# Designing a minibinder against a Vibrio vulnificus VF530 protein

The target is a VF530 family DNA-binding protein from Vibrio vulnificus.

Target sequence: MFLQQSINQIFSILVRLQEHYGWEGLDREIQINCFYSNPSIKSSLKFLRRTQWARDKVEALYIDTFCR

Starting binder: DVEEELEIVKRLLRRAIRIARKRARSARSSRVRRRAYRIIRLVAESIDEEAEEEEDIEILITILEGFIELIAELLREDEEAQ

Folding the sequences together gives this model.
């Protein structure tokens, strides 16, 4: 399932992943600085809004975690 | 005006948080209540972060819309599960 370009969907995905892994777990799964250095929903969305490969990895992790 | 628009969005987000806290207090499942408060806390932290740019307005709007949708669904499911 491809998540269509709705940033609101990315918000929900990010929150669920953060609940499951925590920021430290997310950092281990997807090594991007916004999950390591002063992580927050806002800083993460800012990075994900700008960065397609990061969005792709977040969506893939969500599918692996919750849709198998 | 960026500063003015930021304040409008932040005010809307603060209001959404207050409503969500009130509804979460009445949640029947303790697990749903705790999850709702956790989501509320994550979102509330974003208001305190520095915001100076037009991009920050767009991100806060995204948080506002996503928060309203997610928290409403969570709390509605709790109410219907009873």
């Amino acid at each position: 399932m491809f998540l269509q370009q709705s940033i609101n969907q990315i918000f929900s995905i990010l929150v669920r992943l953060q609940e499951h892994y925590g920021w430290e777990g997310l950092d281990r799964e997807i090594q991007i600085n916004c999950f390591y250095s002063n992580p927050s929903i806002k800083s993460s969305l800012k990075f994900l809004r700008r960065t397609q490969w990061a969005r792709d990895k977040v969506e893939a992790l969500y599918i692996d975690t919750f849709c198998r | 005006d960026v500063e003015e628009e930021l304040e409008i969005v932040k005010r809307l987000l603060r209001r959404a948080i207050r409503i969500a806290r009130k509804r979460a207090r009445s949640a029947r499942s303790s697990r749903v209540r705790r999850r709702a408060y956790r989501i509320i806390r994550l979102v509330a932290e974003s208001i305190d972060e520095e915001a100076e740019e037009e991009e920050d307005i767009e991100i806060l709007i995204t948080i506002l819309e996503g928060f309203i949708e997610l928290i409403a669904e969570l709390l509605r499911e709790d109410e219907e599960a009873q």

All structures and changes in binding described here come from computation, and none has been measured.

## Round 1: D56E+F67A

D56E+F67A is inferior by the score to the starting binder, which remains the parent sequence. Binder D56 forms salt bridges with target K42 and K46, whereas the longer glutamate keeps only the K42 bridge, so reach may matter as well as charge. A67 settles against target F11, but binder V43 loses that ring.

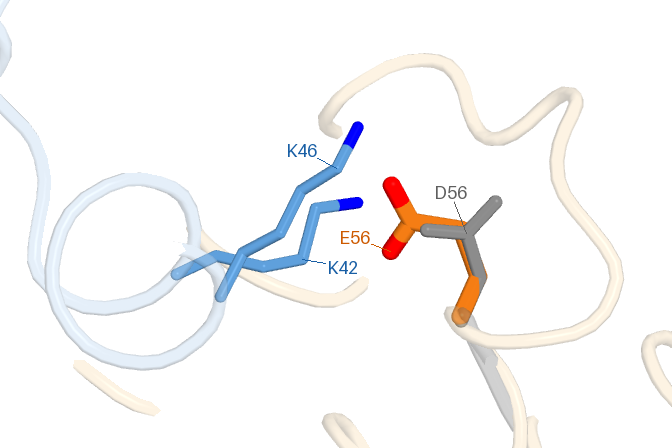
D56E beside target K42 and K46, with the old side chain gray, the new one orange and target residues blue. The close-ups each come from a single predicted structure, whose polar contacts are dashed; the text counts only contacts that most of the models share.

## Round 2: I39M+L70A

I39M+L70A scores about level with the parent sequence and is not kept. Methionine preserves the contact of I39 with target V15 and adds F11, while A70 gives up V15 and only grazes F11 and S12. The gain and loss may cancel.

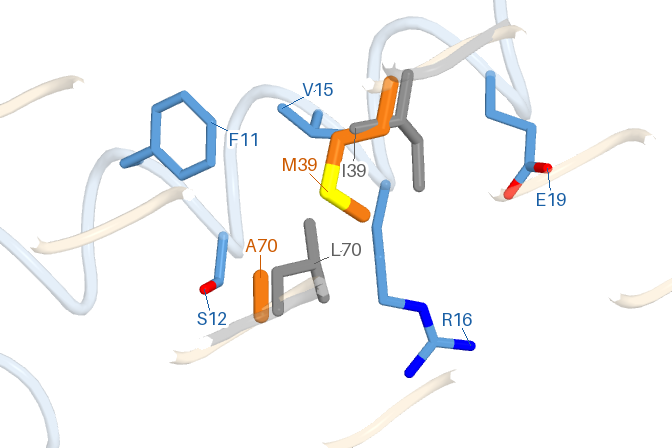
L70A and I39M with target F11, S12, V15, R16 and E19.

## Round 3: E49R+A51Q

The loop replacements E49R+A51Q make no real difference to the score, so the parent sequence stands. Binder E49 hydrogen-bonds to target S40 and leans on K42; arginine bonds to the target's P39 backbone instead, perhaps a fair exchange. Binder position 51 contributes little contact either way.

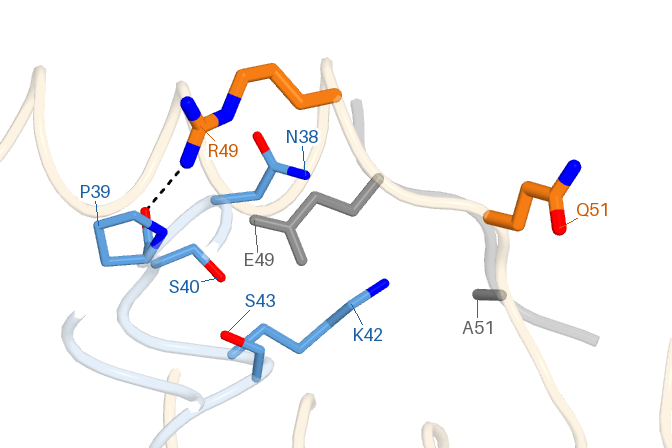
E49R and A51Q near target N38, P39, S40, K42 and S43.

## Round 4: E55I+L70A

By the score, E55I+L70A is far inferior, and it is dropped. Binder E55 normally lies against target K46 and pairs with R49, while L70 covers target V15. The variant cannot be placed reliably, so its contacts are unknown. Since L70A is tolerated in round 2, I suspect the lost carboxylate.

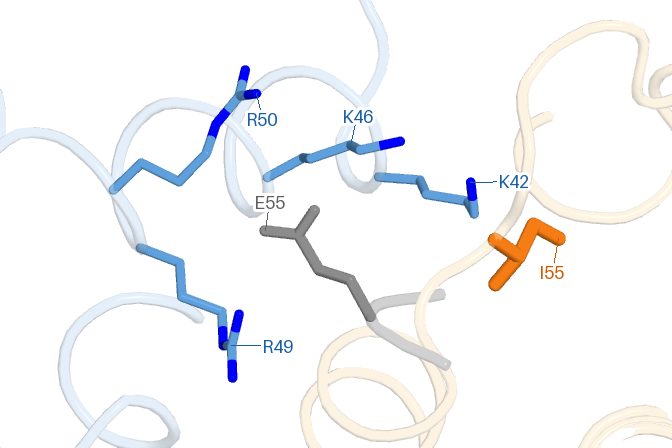
E55I laid onto the parent sequence's pose, with target K42, K46, R49 and R50.

## Round 5: E49M+I59R

E49M+I59R also proves far inferior by the score, and no dependable pose emerges. Binder I59 rests on target K42 and K46, so arginine would bring positive charge between lysines. That is a plausible cause, although M49 also removes the carboxylate that bonds to target S40.

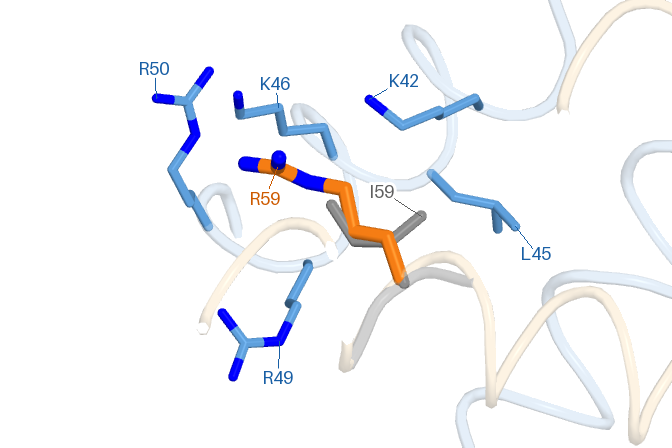
I59R superimposed on the parent sequence's pose, among target K42, L45, K46, R49 and R50.

## Round 6: T62S+L70W

With T62S+L70W, the design is inferior by the score and is set aside. Serine lacks threonine's methyl group and loses target I7. Tryptophan keeps target V15 and extends to S12. Either the missing I7 contact or the extra bulk could be responsible.

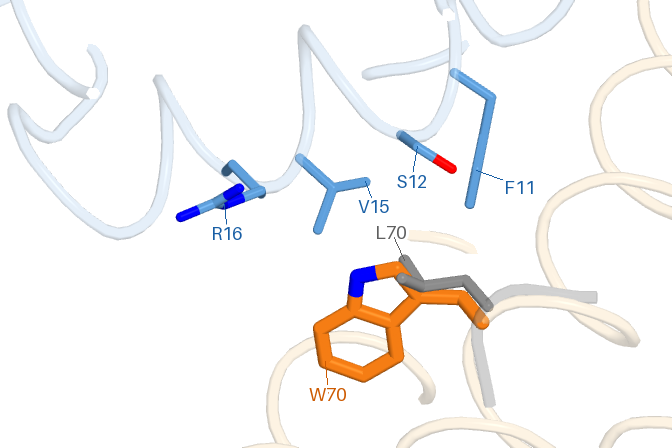
L70W with target F11, S12, V15 and R16.

## Round 7: E50D+E65D

E50D+E65D leaves the score essentially unchanged and is not adopted. Binder residue 50 bonds to target K42 through its own backbone, and that survives the shorter side chain. D65 loses the hydrogen bond to target N8, which appears dispensable.

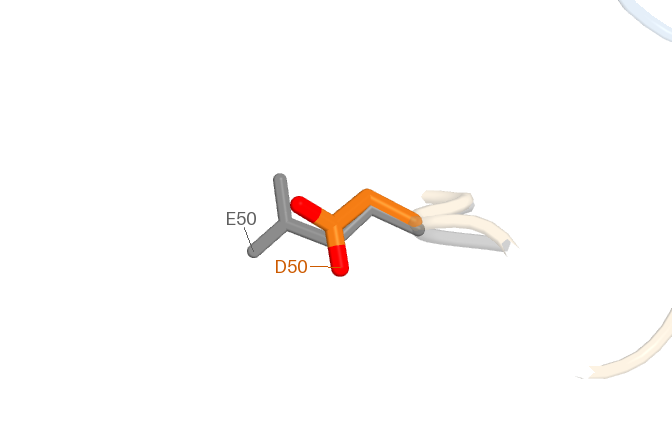
E50D, with no target residue near enough to be drawn.

## Round 8: R38I+E55T

The score rates R38I+E55T inferior to the parent sequence. Binder position 38 only skims target E19 before and after. T55, however, loses both the packing against target K46 and the R49 salt bridge. Binder I59 spreads onto target L45 and R49, but that apparently cannot make up for the acid.

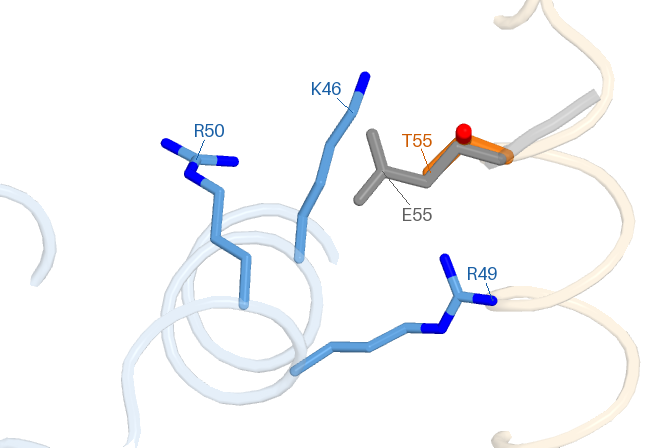
E55T facing target K46, R49 and R50.

## Round 9: L42I+D56M

L42I+D56M comes out inferior by the score, leaving the parent sequence intact. Binder I42 holds target I41 but lets go of Q18. M56 still lies along target K42 but cannot pair with it or K46. As in round 1, disrupted salt bridges are a likely cost, even though binder E49 now pairs with K42.

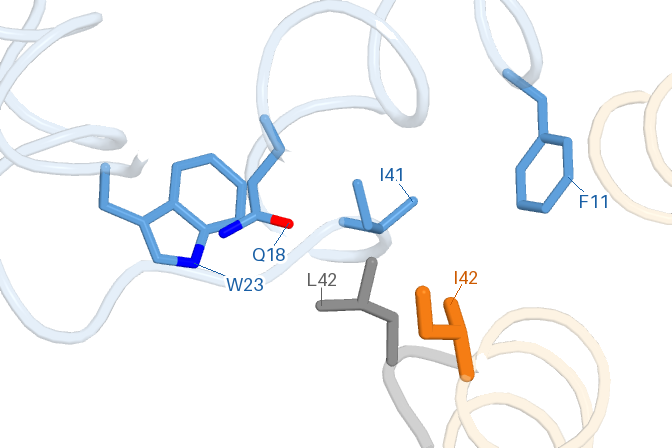
L42I with target F11, Q18, W23 and I41.

## Round 10: F67L+L70E

F67L+L70E is superior by the score and becomes the parent sequence. Binder position 67 remains at the fringe of target F11. E70 trades leucine's contact with target V15 for packing against F11 and S12, plus a hydrogen bond to S12. Glutamate's nonpolar stem and polar tip seem to suit this mixed surface, though the two replacements are not tested separately.

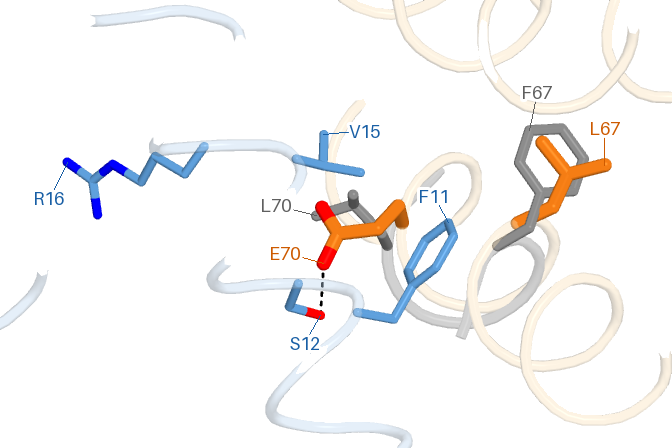
L70E and F67L beside target F11, S12, V15 and R16.

## Round 11: L42I+E53D

L42I+E53D roughly ties with the new parent sequence and is not retained. Binder I42 keeps target I41 and exchanges Q18 for F11 and V15. Shortening binder E53 breaks its salt bridge to target K46, so that bridge is probably either minor or offset by the new packing.

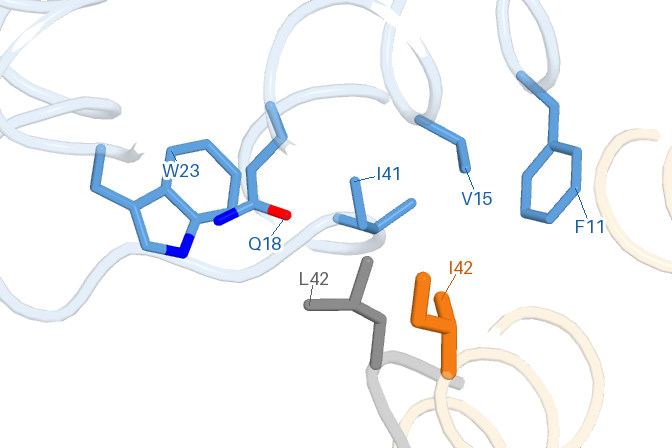
L42I among target F11, V15, Q18, W23 and I41.

## Round 12: L42F+A51R

L42F+A51R gives a far inferior score and is discarded. Like leucine, F42 contacts target Q18 and I41, while R51 finds no lasting partner; these contacts do not explain so large a drop. Binder S46 and E50 lose their hydrogen bonds to target K42, which may signal a shifted fit.

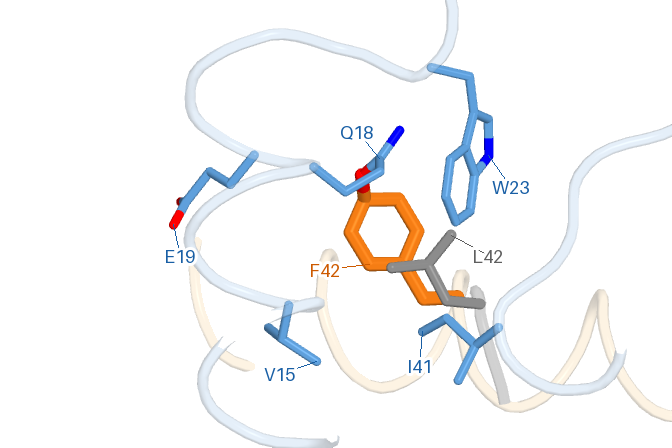
L42F with target V15, Q18, E19, W23 and I41.

## Round 13: I59M+I63Y

Against the parent sequence, I59M+I63Y is far inferior by the score. In the parent sequence, I63 nestles among target F11, I41, K42 and L45, and I59 spans target K42, L45, K46 and R49. Tyrosine may be too large for this spot, but the variant's placement is too uncertain to tell, and methionine may contribute.

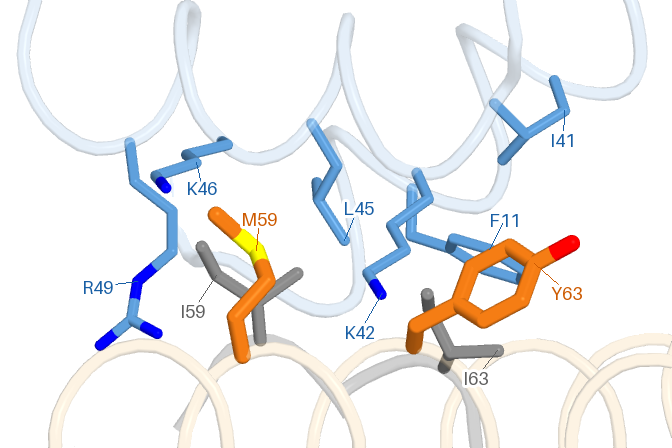
I63Y and I59M with target F11, I41, K42, L45, K46 and R49.

## Round 14: R38N+T62L

The score finds R38N+T62L superior, and both replacements are carried forward. L62 gives up threonine's hydrogen bond to target Q4 but offers I7 a larger hydrophobic surface, a plausible gain that fits the serine result in round 6. N38 largely withdraws from target E19, while binder I39 gains target F11 and binder L42 gains target V15. Either replacement could be helping.

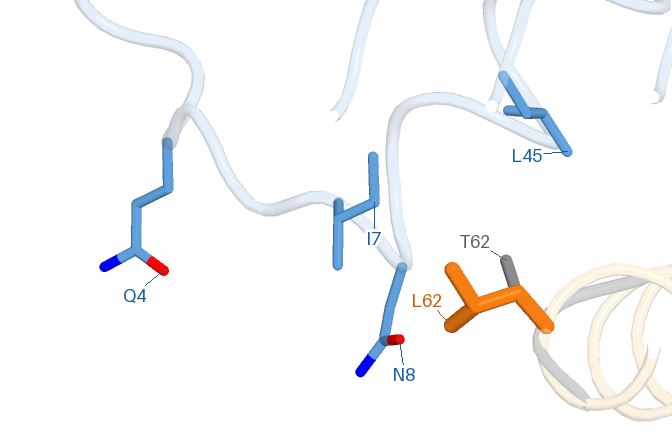
T62L beside target Q4, I7, N8 and L45.

## Round 15: S46A+I59T

S46A+I59T is on a par with the parent sequence, which stays. A46 loses the hydrogen bond to the backbone of target K42 but still touches that residue. T59 keeps target K42, L45 and K46 and releases R49, as does the salt bridge from binder E55. Binder L62 reaches L45 and R49, possibly compensating.

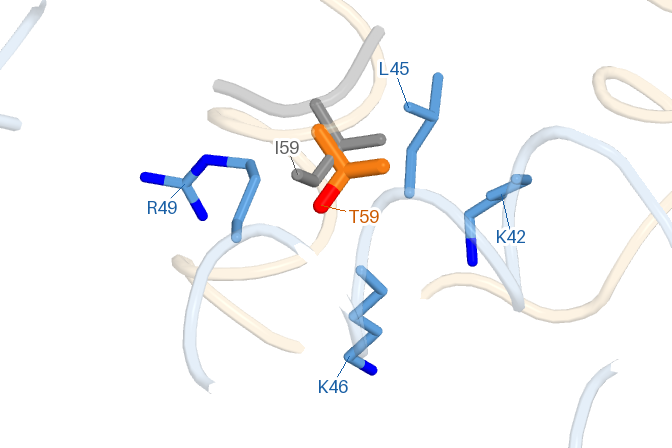
I59T with target K42, L45, K46 and R49.

## Round 16: S46A+I57V

The score hardly moves with S46A+I57V, and neither is kept. A46 now only brushes target I41 and K42, and binder position 57 stays off the interface. Again, the serine's hydrogen bond looks expendable.

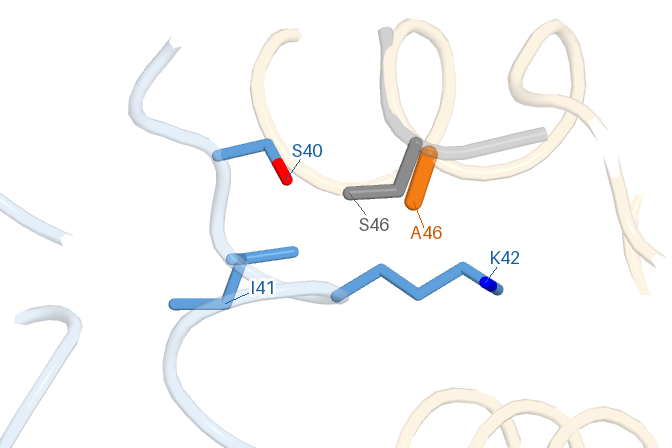
S46A near target S40, I41 and K42.

## Round 17: E58D+I59T

E58D+I59T about matches the parent sequence without displacing it. D58 retains both its packing and its salt bridge with target R49, so this acid appears to tolerate shortening. T59 swaps packing against R49 for a hydrogen bond, while binder E55 loses its bridge to that arginine.

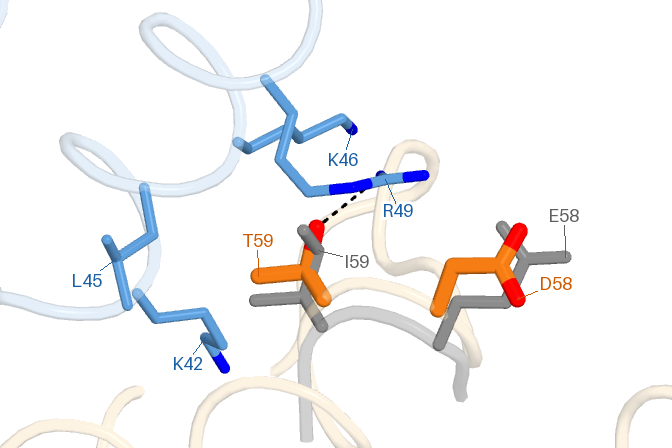
I59T and E58D beside target K42, L45, K46 and R49.

## Round 18: E53S+E55R

E53S+E55R is inferior by the score and goes no further. S53 forfeits the salt bridge to target K46. R55 still lies on K46, but loses the bridges to target R49 and R50 and puts its own positive charge near R50. With rounds 4 and 8, this argues for an acid at binder position 55.

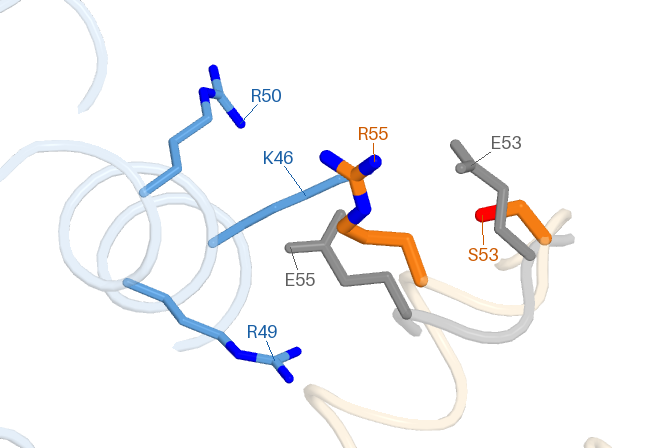
E55R and E53S facing target K46, R49 and R50.

## Round 19: I59T+I61T

I59T+I61T is neither superior nor inferior by the score, so the parent sequence holds. T59 leaves target K42, keeps L45 and K46, and hydrogen-bonds to R49. Binder position 61 has no stable contact before or after. Binder E53 loses its bridge to target K46 as the backbone of binder E54 bonds to it, suggesting an adaptable region.

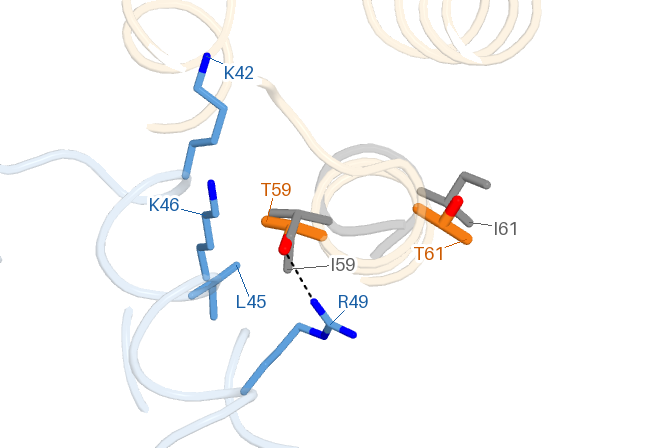
I59T and I61T with target K42, L45, K46 and R49.

## The final design and what the target wants

The best design comes from round 14. It carries R38N+T62L+F67L+L70E, is far superior to the starting binder by the score, and has a confidently predicted interface.

Final binder: DVEEELEIVKRLLRRAIRIARKRARSARSSRVRRRAYNIIRLVAESIDEEAEEEEDIEILILILEGLIEEIAELLREDEEAQ

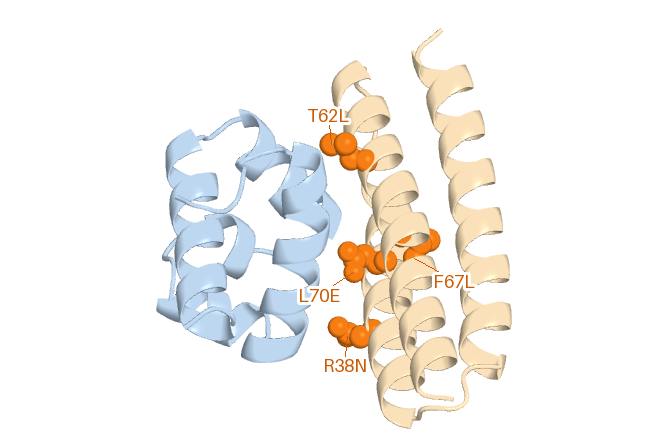
The final complex, with the target pale blue, the binder pale orange and side chains that differ from the start as orange spheres.

The predictions favor a hydrophobic center of moderately sized side chains. Binder I39, L42, V43 and I63 together cover target F11, V15, I41 and L45. Beside them, binder I59 lies along the stems of the target's basic residues, and threonine is tolerated there.

Around that center, predicted binding favors acids: binder D56 for target K42 and K46, E55 for target R49 and R50, and either acid at 58 for R49. Along the target helix bearing I7, F11 and S12, the preferred binder has leucine at 62 and glutamate at 70, although each arrives with a companion replacement. The hydrogen bonds from binder S46 and E65 seem optional.

The predictions discourage removing the acid at binder position 55, lengthening or neutralizing D56, putting positive charge at 59, and placing large aromatics at 42, 63 or 70. Each warning is inferred from paired replacements, and the one for position 55 has the most repeated support.